The target is a DUF11 domain-containing protein from Peptoniphilaceae: MRIFYAIKNMEICINSVGAGIEYFRINGADAIDDLKICIPNYGVDKTFRYPTDGLFVDEEYDVVSKSEDMCVLRCACEGIESFVVYQFTNDNVSVNVNVINNSDHTIKMNPAVVIDWKNNLGSQNIVSEISGYKLESTSDFVDGNCSYYVSNLNRDSVGPKFGLKSGEKCSISAKIRIVS

The starting design is a 66-residue minibinder: SIRKEAERQGRKAVKVAERRVKAGSPNAERDGAIIRLVNFELIMGKDPAADLRVFTEILEQLEAED

Backbone model:
């Protein structure tokens, strides 16, 4: 199922399969190819326990709540529970991914919010530019021990590797801001 | 403070969702998911203004369904 948002000059489509962004347009021009939420792992799992890009990229999320500028999606698979919270403003797309290990064992994590930029500039401050607008991206990662962020560029994929113990929680966030 | 207001709205949303689950709400599984999400953000949340928006919207939704 597709969920559509139109806020000022932004058009955003969230797909409930995988809870990612299918398109993000500024004045009708695509800013990204997609945004994916990779849990528990981004990329190939070298132990072959999980499929490439994790369990959730092809899973149907339930819409828990939505409004004109907010969407909350939830999915659970193999003891892992994922909440995806989108919030939109006139110049900001924010996603927060909350993960709970409801299983009785430690889960090997390498999670990511992966943004595939249509026009990747390779800069940490201004990551892309479309229709004369500059895009800034920031991200954050939180577990019980520390705060780091996960950001992915078209060519590189980086996520922290850690064990999420039974009952433990972690959070990944990303923001896309239009810099005028 | 925004953090105190977010905590107040979050705790209220949890109480409402808990009552709805106990009373046999037609959306009991969704209401249980709301409890887990809100408790997660009360413990782990780093953006109180964002949390306040989410909690307020959820609370309004639950109260409108009653």
């Amino acid at each position: 199922m597709r969920i559509f948002y139109a806020i000022k000059n932004m058009e955003i489509c969230i797909n409930s399969v995988g809870a990612g962004i299918e398109y993000f347009r500024i004045n009708g021009a695509d800013a990204i190819d997609d945004l994916k939420i990779c849990i528990p792992n981004y990329g190939v799992d070298k132990t072959f326990r999980y499929p490439t890009d994790g369990l959730f990229v092809d899973e149907e999320y339930d819409v828990v709540s939505k409004s004109e500028d907010m969407c909350v999606l939830r999915c659970a698979c193999e003891g892992i529970e994922s909440f995806v919270v989108y919030q939109f403003t006139n110049d900001n797309v924010s996603v927060n991914v909350n993960v709970i290990n409801n299983s009785d064992h430690t889960i090997k994590m390498n999670p990511a919010v992966v943004i595939d930029w249509k026009n990747n500039l390779g800069s940490q401050n201004i990551v892309s530019e479309i229709s004369g607008y500059k895009l800034e991206s920031t991200s954050d990662f939180v577990d019980g021990n520390c705060s780091y962020y996960v950001s992915n560029l078209n060519r590189d994929s980086v996520g922290p590797k850690f064990g999420l113990k039974s009952g433990e929680k972690c959070s990944i966030s990303a923001k896309i801001r239009i810099v005028s | 403070s925004i953090r105190k207001e977010a905590e107040r709205q979050g705790r209220k949303a949890v109480k409402v969702a808990e009552r709805r689950v106990k009373a046999g709400s037609p959306n009991a599984e969704r209401d249980g998911a709301i409890i887990r999400l809100v408790n997660f953000e009360l413990i782990m949340g780093k953006d109180p203004a964002a949390d306040l928006r989410v909690f307020t919207e959820i609370l309004e939704q639950l109260e409108a369904e009653d």

The site is mostly a face of beta strands. There the target presents hydrophobic side chains, including Val64, Met70, Phe83 and Ile100, among polar and charged ones such as Glu81, Asn98 and Lys169, while an adjoining loop carries Glu68 and Asp69. The binder meets this surface with its second and third helices.

All structures and binding outcomes here are computed, and none has been measured. Each step edits the best design so far, called the incumbent.

## Step 1: Arg36Ala

Arg36, on binder helix 2, forms a salt bridge with target Glu81 and rests against Phe83, close to the like-charged Arg74. Arg36Ala yields a looser predicted binder. The variant cannot be placed on the target with confidence, but losing the bridge and the packing probably costs more than relieving the repulsion saves.

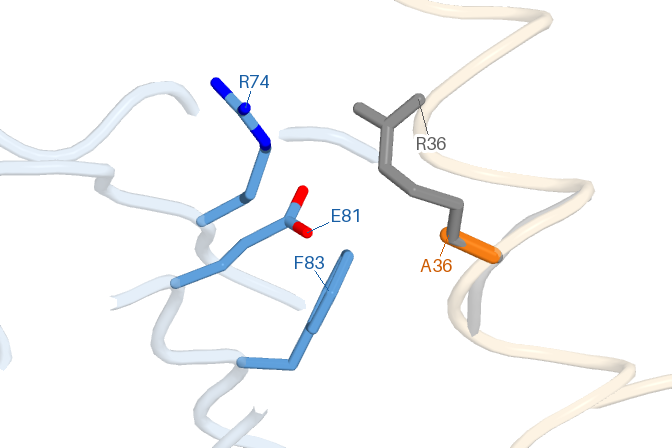
Arg36Ala beside target Arg74, Glu81 and Phe83, with the old side chain in gray, the new one in orange and target residues in blue. These views use one predicted model apiece and draw its polar contacts as dashes; a bond that most other predictions lack is treated as absent in the text.

## Step 2: Leu37Trp and Ala50His

Leu37 on helix 2 lies against target Phe83, while Ala50 on helix 3 just grazes target Gln87. The pair is a large loss for predicted binding. No reliable bound arrangement emerges. Both edits add bulk, so crowding is plausible, though either could be responsible.

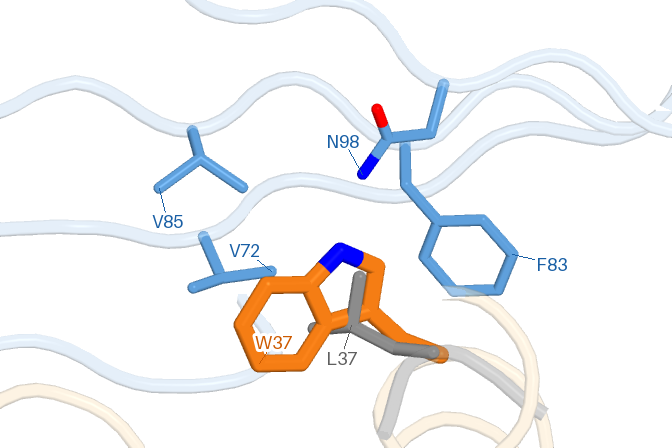
Leu37Trp with target Val72, Phe83, Val85 and Asn98.

## Step 3: Ile34Leu

Ile34 on helix 2 sits against target Val64. Computationally, the binder carrying Ile34Leu binds more favorably than the incumbent, and takes its place. Leu34 touches the same valine, so the contacts do not explain the gain. Leucine generally suits a helix better than beta-branched isoleucine does, which may contribute.

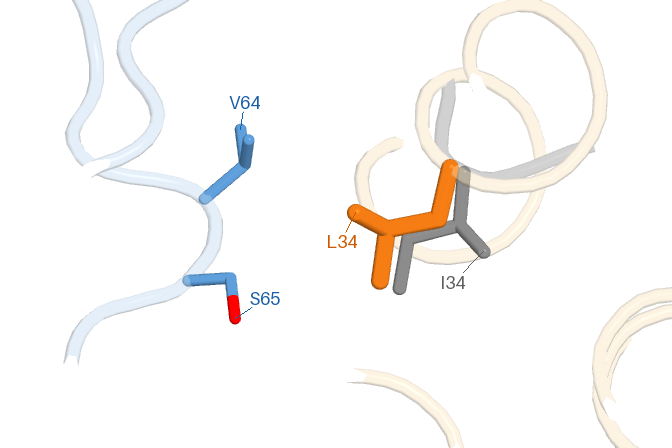
Ile34Leu beside target Val64 and Ser65.

## Step 4: Arg30Leu and Arg36Tyr

On helix 2, Arg30 leans on target Val64, and Arg36 pairs with target Glu81 while touching Phe83. After these edits, the modelled binder holds on far more loosely than the incumbent does. Its position is uncertain. Tyrosine cannot replace the salt bridge, which fits step 1, but Arg30Leu may share the blame.

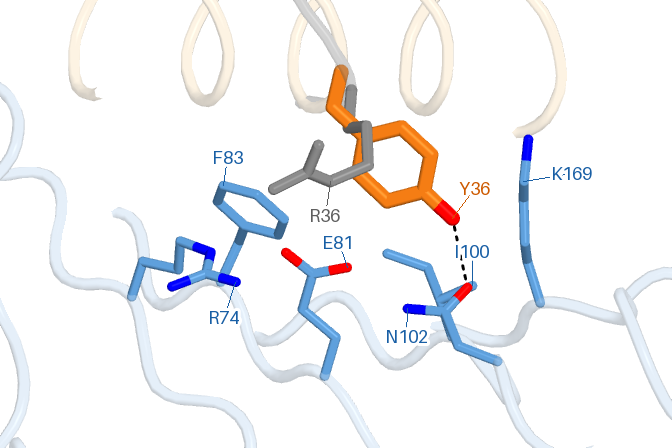
Arg36Tyr with nearby target residues, including Arg74, Glu81 and Phe83.

## Step 5: Arg53His and Glu57Arg

On helix 3, Arg53 forms a salt bridge with target Asp69 and hydrogen bonds to Gln87 and the Phe88 backbone. Binder Glu57 lies against target Ser67 and Met70, with its negative charge near Asp69. With both edits, predicted binding improves, and the variant becomes the incumbent.

His53 now hydrogen bonds to target Asp69 and touches Gln87, while Arg57 bridges to Asp69 and keeps the Met70 contact. Turning repulsion into attraction is a likely benefit, though neither edit is tested alone.

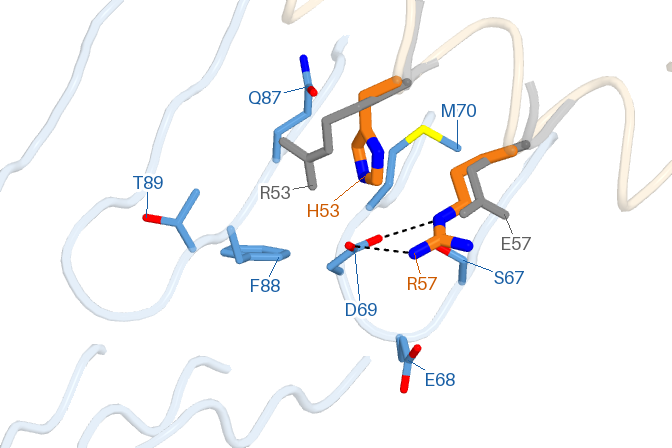
Arg53His and Glu57Arg among target residues including Glu68, Asp69, Met70 and Gln87.

## Step 6: Met44Gly

Met44 on helix 2 nestles against target Asp143 and Lys169. Met44Gly is a predicted loss for binding. Glycine makes no lasting contact with the target, so the missing side chain probably matters, and the extra backbone flexibility may also weaken the helix.

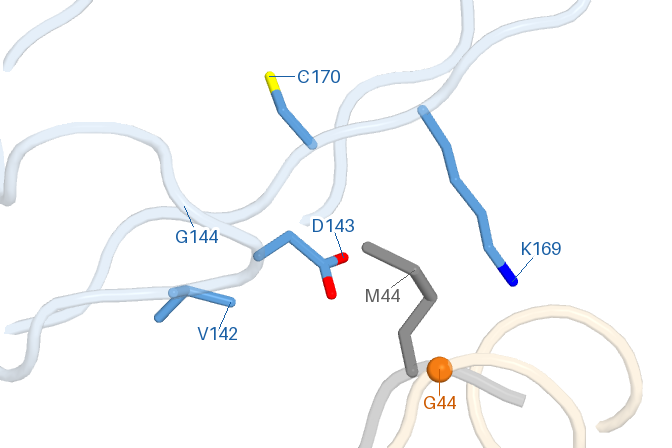
Met44Gly near target Val142, Asp143, Gly144, Lys169 and Cys170.

## Step 7: Phe40Gln and His53Lys

Phe40 on helix 2 spreads across target Asn98, Ile100, Lys169 and Ser171. Binder His53 hydrogen bonds to target Asp69 and touches Gln87. Computationally, the binder carrying both edits binds far less favorably than the incumbent.

Gln40 hydrogen bonds to target Asn98 and the Cys170 backbone but loses Ile100 and Ser171. Lys53 gains a salt bridge to target Asp69 and leaves Gln87. Elsewhere, binder Arg36 slips off target Phe83, and binder Leu37 off target Val72. The new polar bonds apparently cannot make up for the lost packing.

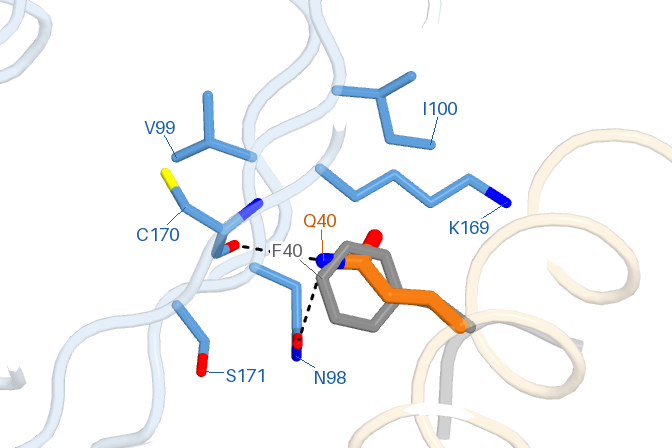
Phe40Gln with target residues including Asn98, Ile100, Lys169 and Cys170.

## Step 8: Met44Gln

The incumbent still has Met44 against target Asp143 and Lys169. After Met44Gln, the binder is expected to hold on more loosely. Gln44 only brushes those residues, although binder Phe40 picks up target Cys170. Glutamine is similar in length to methionine and comfortable in a helix, so together with step 6 this suggests that nonpolar packing is what counts here.

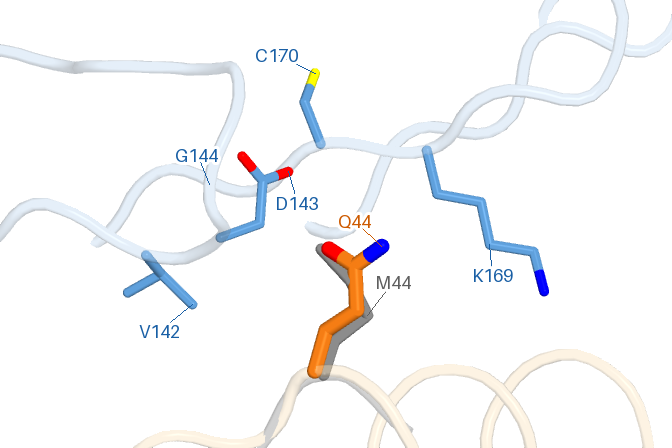
Met44Gln with target residues including Asp143, Lys169 and Cys170.

## Step 9: Leu37Asp and Glu41His

In the incumbent, Leu37 covers target Val72, Phe83 and Val85, and Glu41, a turn along helix 2, hydrogen bonds to target Asn96 and Asn98. These edits yield a far looser predicted binder, with no dependable placement on the target. Burying aspartate's charge on a hydrophobic patch is probably costly, but its effect cannot be separated from that of Glu41His.

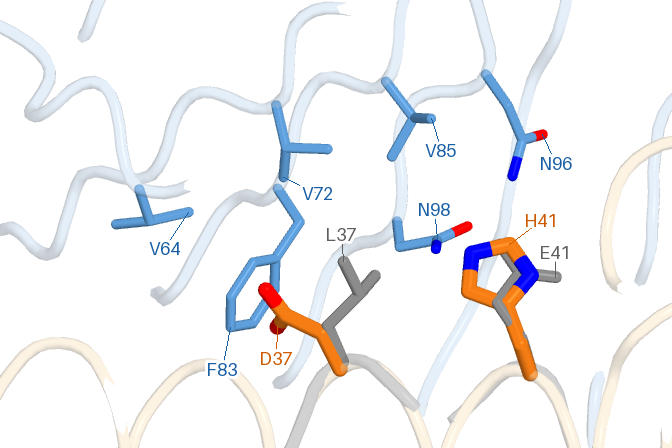
Leu37Asp and Glu41His, overlaid on the earlier design's pose, with target residues including Val72, Phe83, Val85, Asn96 and Asn98.

## Step 10: Arg30Ala

Binder Arg30 rests on target Val64. With Arg30Ala, predicted binding worsens. Alanine still reaches the valine, so the contacts offer no clear explanation. Arginine's long side chain may simply cover more of it.

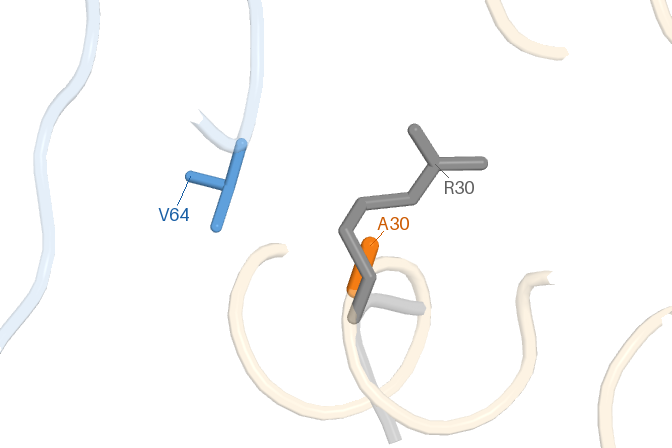
Arg30Ala beside target Val64.

## Step 11: Arg30Leu and Gln61Tyr

Arg30 touches target Val64, while Gln61 on helix 3 hydrogen bonds to that valine's backbone and to target Ser65. Applied together, the edits yield a much looser binder in the prediction. The complex is too uncertain to read contacts from. Tyrosine may fail to reproduce glutamine's hydrogen bonds, and Arg30Leu, also present in step 4, remains a suspect.

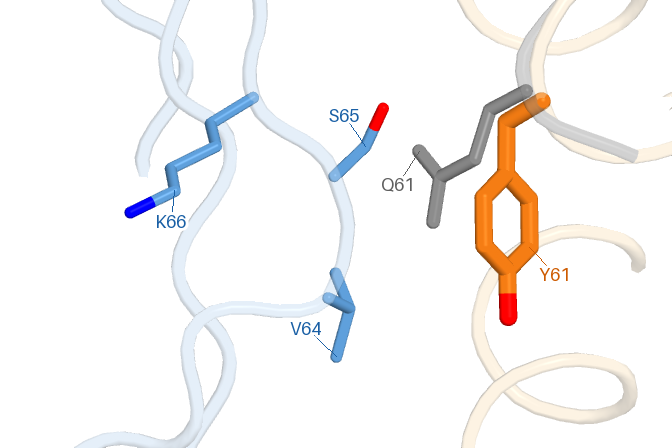
Gln61Tyr, overlaid on the earlier design's pose, beside target Val64, Ser65 and Lys66.

## Step 12: Leu34His and Glu41Ser

Leu34 sits on target Val64, and Glu41 hydrogen bonds to target Asn96 and Asn98. This pair is a large computed loss for binding. His34 touches target Val64 and Ser65 and bonds to the Val64 backbone, while Ser41 has no consistent partner. A polar ring may suit the valine less well than leucine does, although serine's share of the loss is unknown.

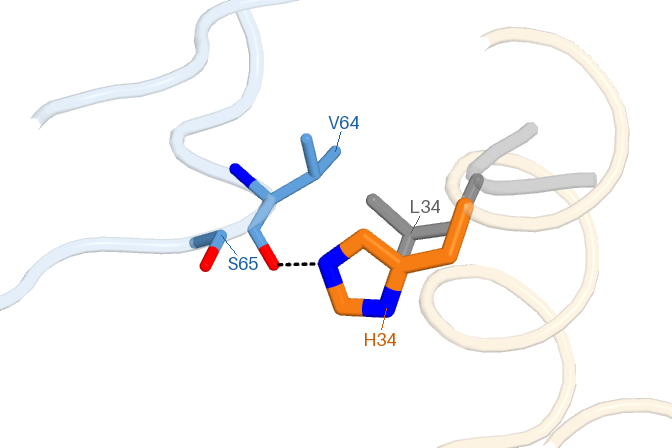
Leu34His next to target Val64 and Ser65.

## Step 13: Ile43Glu and Gln61Glu

Ile43 on helix 2 makes no stable target contact, and Gln61 hydrogen bonds to target Ser65 and the Val64 backbone. Computationally, the binder carrying both edits binds more favorably, and it becomes the incumbent.

Glu43 forms a salt bridge with target Lys169, Glu61 keeps the bond to Ser65, and binder Arg30 now bonds to the Val64 backbone. Some packing is lost, including that of binder Met44 on Lys169. The new bridge is an appealing explanation, but the gain belongs to the pair.

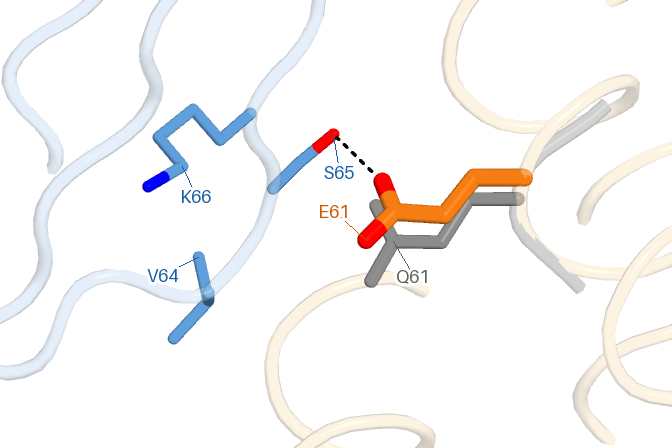
Gln61Glu with target Val64, Ser65 and Lys66.

## Step 14: Phe40Asp and Arg57Glu

Phe40 lies over target Asn98, Ile100 and Lys169. Binder Arg57 now bridges to target Glu68 and Asp69 and touches Met70. After these edits, the modelled binder holds on far more loosely than the incumbent does.

Asp40 bonds to target Asn98 and bridges to Lys169 but leaves Ile100, while Glu57 puts a negative charge back beside target Asp69. Lost aromatic packing and renewed repulsion probably outweigh the added bridge.

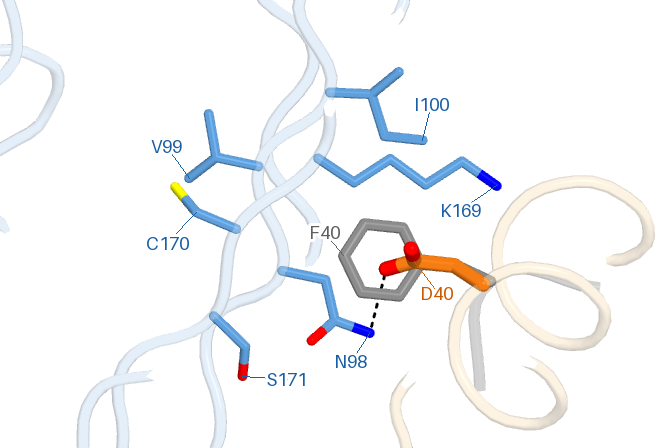
Phe40Asp among target residues including Asn98, Ile100 and Lys169.

## Step 15: Glu41Leu

Binder Glu41 hydrogen bonds to target Asn96 and Asn98. With Glu41Leu, predicted binding improves, giving a new incumbent. Leu41 gives up those bonds and only skims Asn98, so contacts alone do not account for the result. One possibility is that stripping water from glutamate costs more than its hydrogen bonds repay. Histidine and serine also removed this charge, but their partner edits could have masked any benefit.

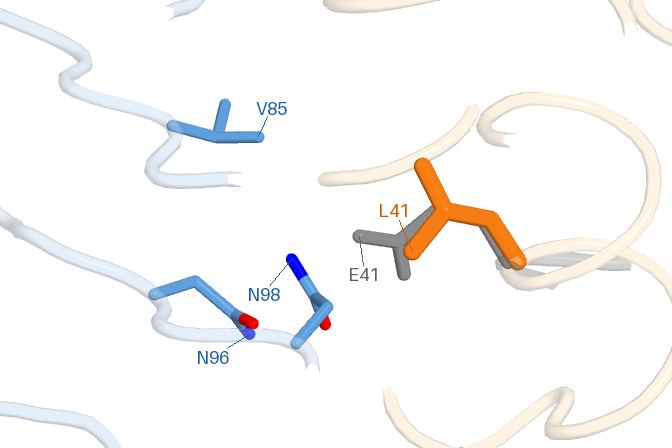
Glu41Leu beside target Val85, Asn96 and Asn98.

## Step 16: Arg30Phe and Arg57Asp

Arg30 touches target Val64 and bonds to its backbone, while Arg57 pairs with target Glu68 and Asp69 and rests on Met70. The edits yield a far looser predicted binder. Phe30 lies against target Asp62 and Val64 without the backbone bond. Asp57 bonds to target Ser67 and keeps Met70, but sits near the like-charged Asp69. As in step 14, an acid facing this acidic loop is a likely contributor.

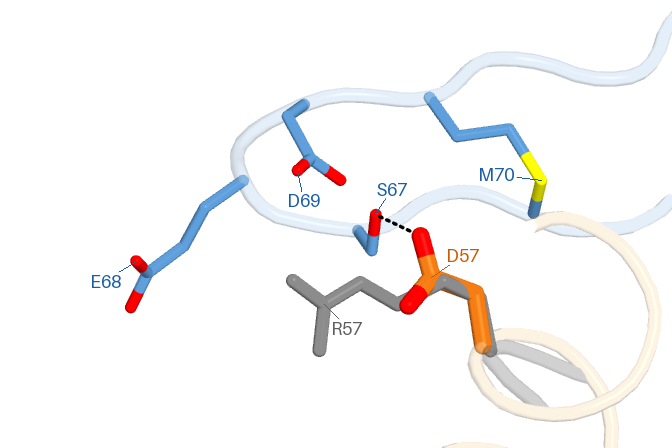
Arg57Asp with target Ser67, Glu68, Asp69 and Met70.

## Step 17: Val54Ala

Val54 on helix 3 fits against target Met70 and Gln87. Val54Ala is roughly binding-neutral in the prediction, and the incumbent stays. Alanine hardly reaches either residue, but binder His53 and the backbone of binder Ala50 gain hydrogen bonds to Gln87, which may compensate.

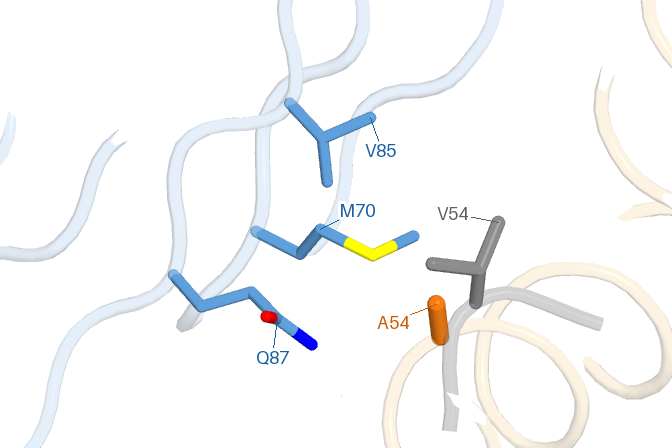
Val54Ala near target Met70, Val85 and Gln87.

## What this target wants

The best design overall is: SIRKEAERQGRKAVKVAERRVKAGSPNAERDGALIRLVNFLLEMGKDPAADLHVFTRILEELEAED

It carries Ile34Leu, Glu41Leu, Ile43Glu, Arg53His, Glu57Arg and Gln61Glu. Its predicted binding is far better than the starting design's, and its interface is modelled with confidence.

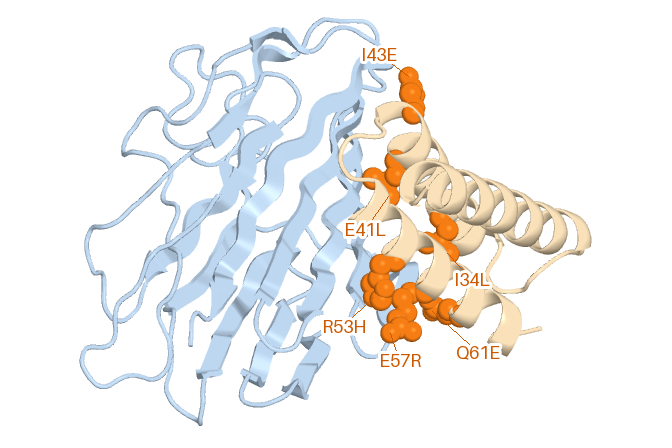
The final complex, with the target in pale blue, the binder in pale orange and side chains that differ from the start as orange spheres.

The predictions favor a hydrophobic stripe along binder helix 2: Leu34 on target Val64, Leu37 on target Val72, Phe83 and Val85, Phe40 over target Ile100 and its neighbors, and Met44 by target Cys170. At binder position 41, leucine is preferred to glutamate despite making little contact.

Around that stripe, they favor complementary charges and hydrogen bonds. Binder Arg36 meets target Glu81, binder Glu43 meets target Lys169, and binder Arg57 and His53 engage the acidic loop. Binder Arg30 and Glu61 bond to the target strand running from Val64 to Lys66. Several of these preferences rest on paired edits and are therefore less certain. Binder position 54 tolerates alanine.

The predictions argue against trimming binder positions 30, 36 or 44 and, on the evidence of paired edits, against an acid at 57 or a bulky or charged residue at 37. They also disfavor polar replacements along the hydrophobic stripe, even when these bring a new hydrogen bond or salt bridge.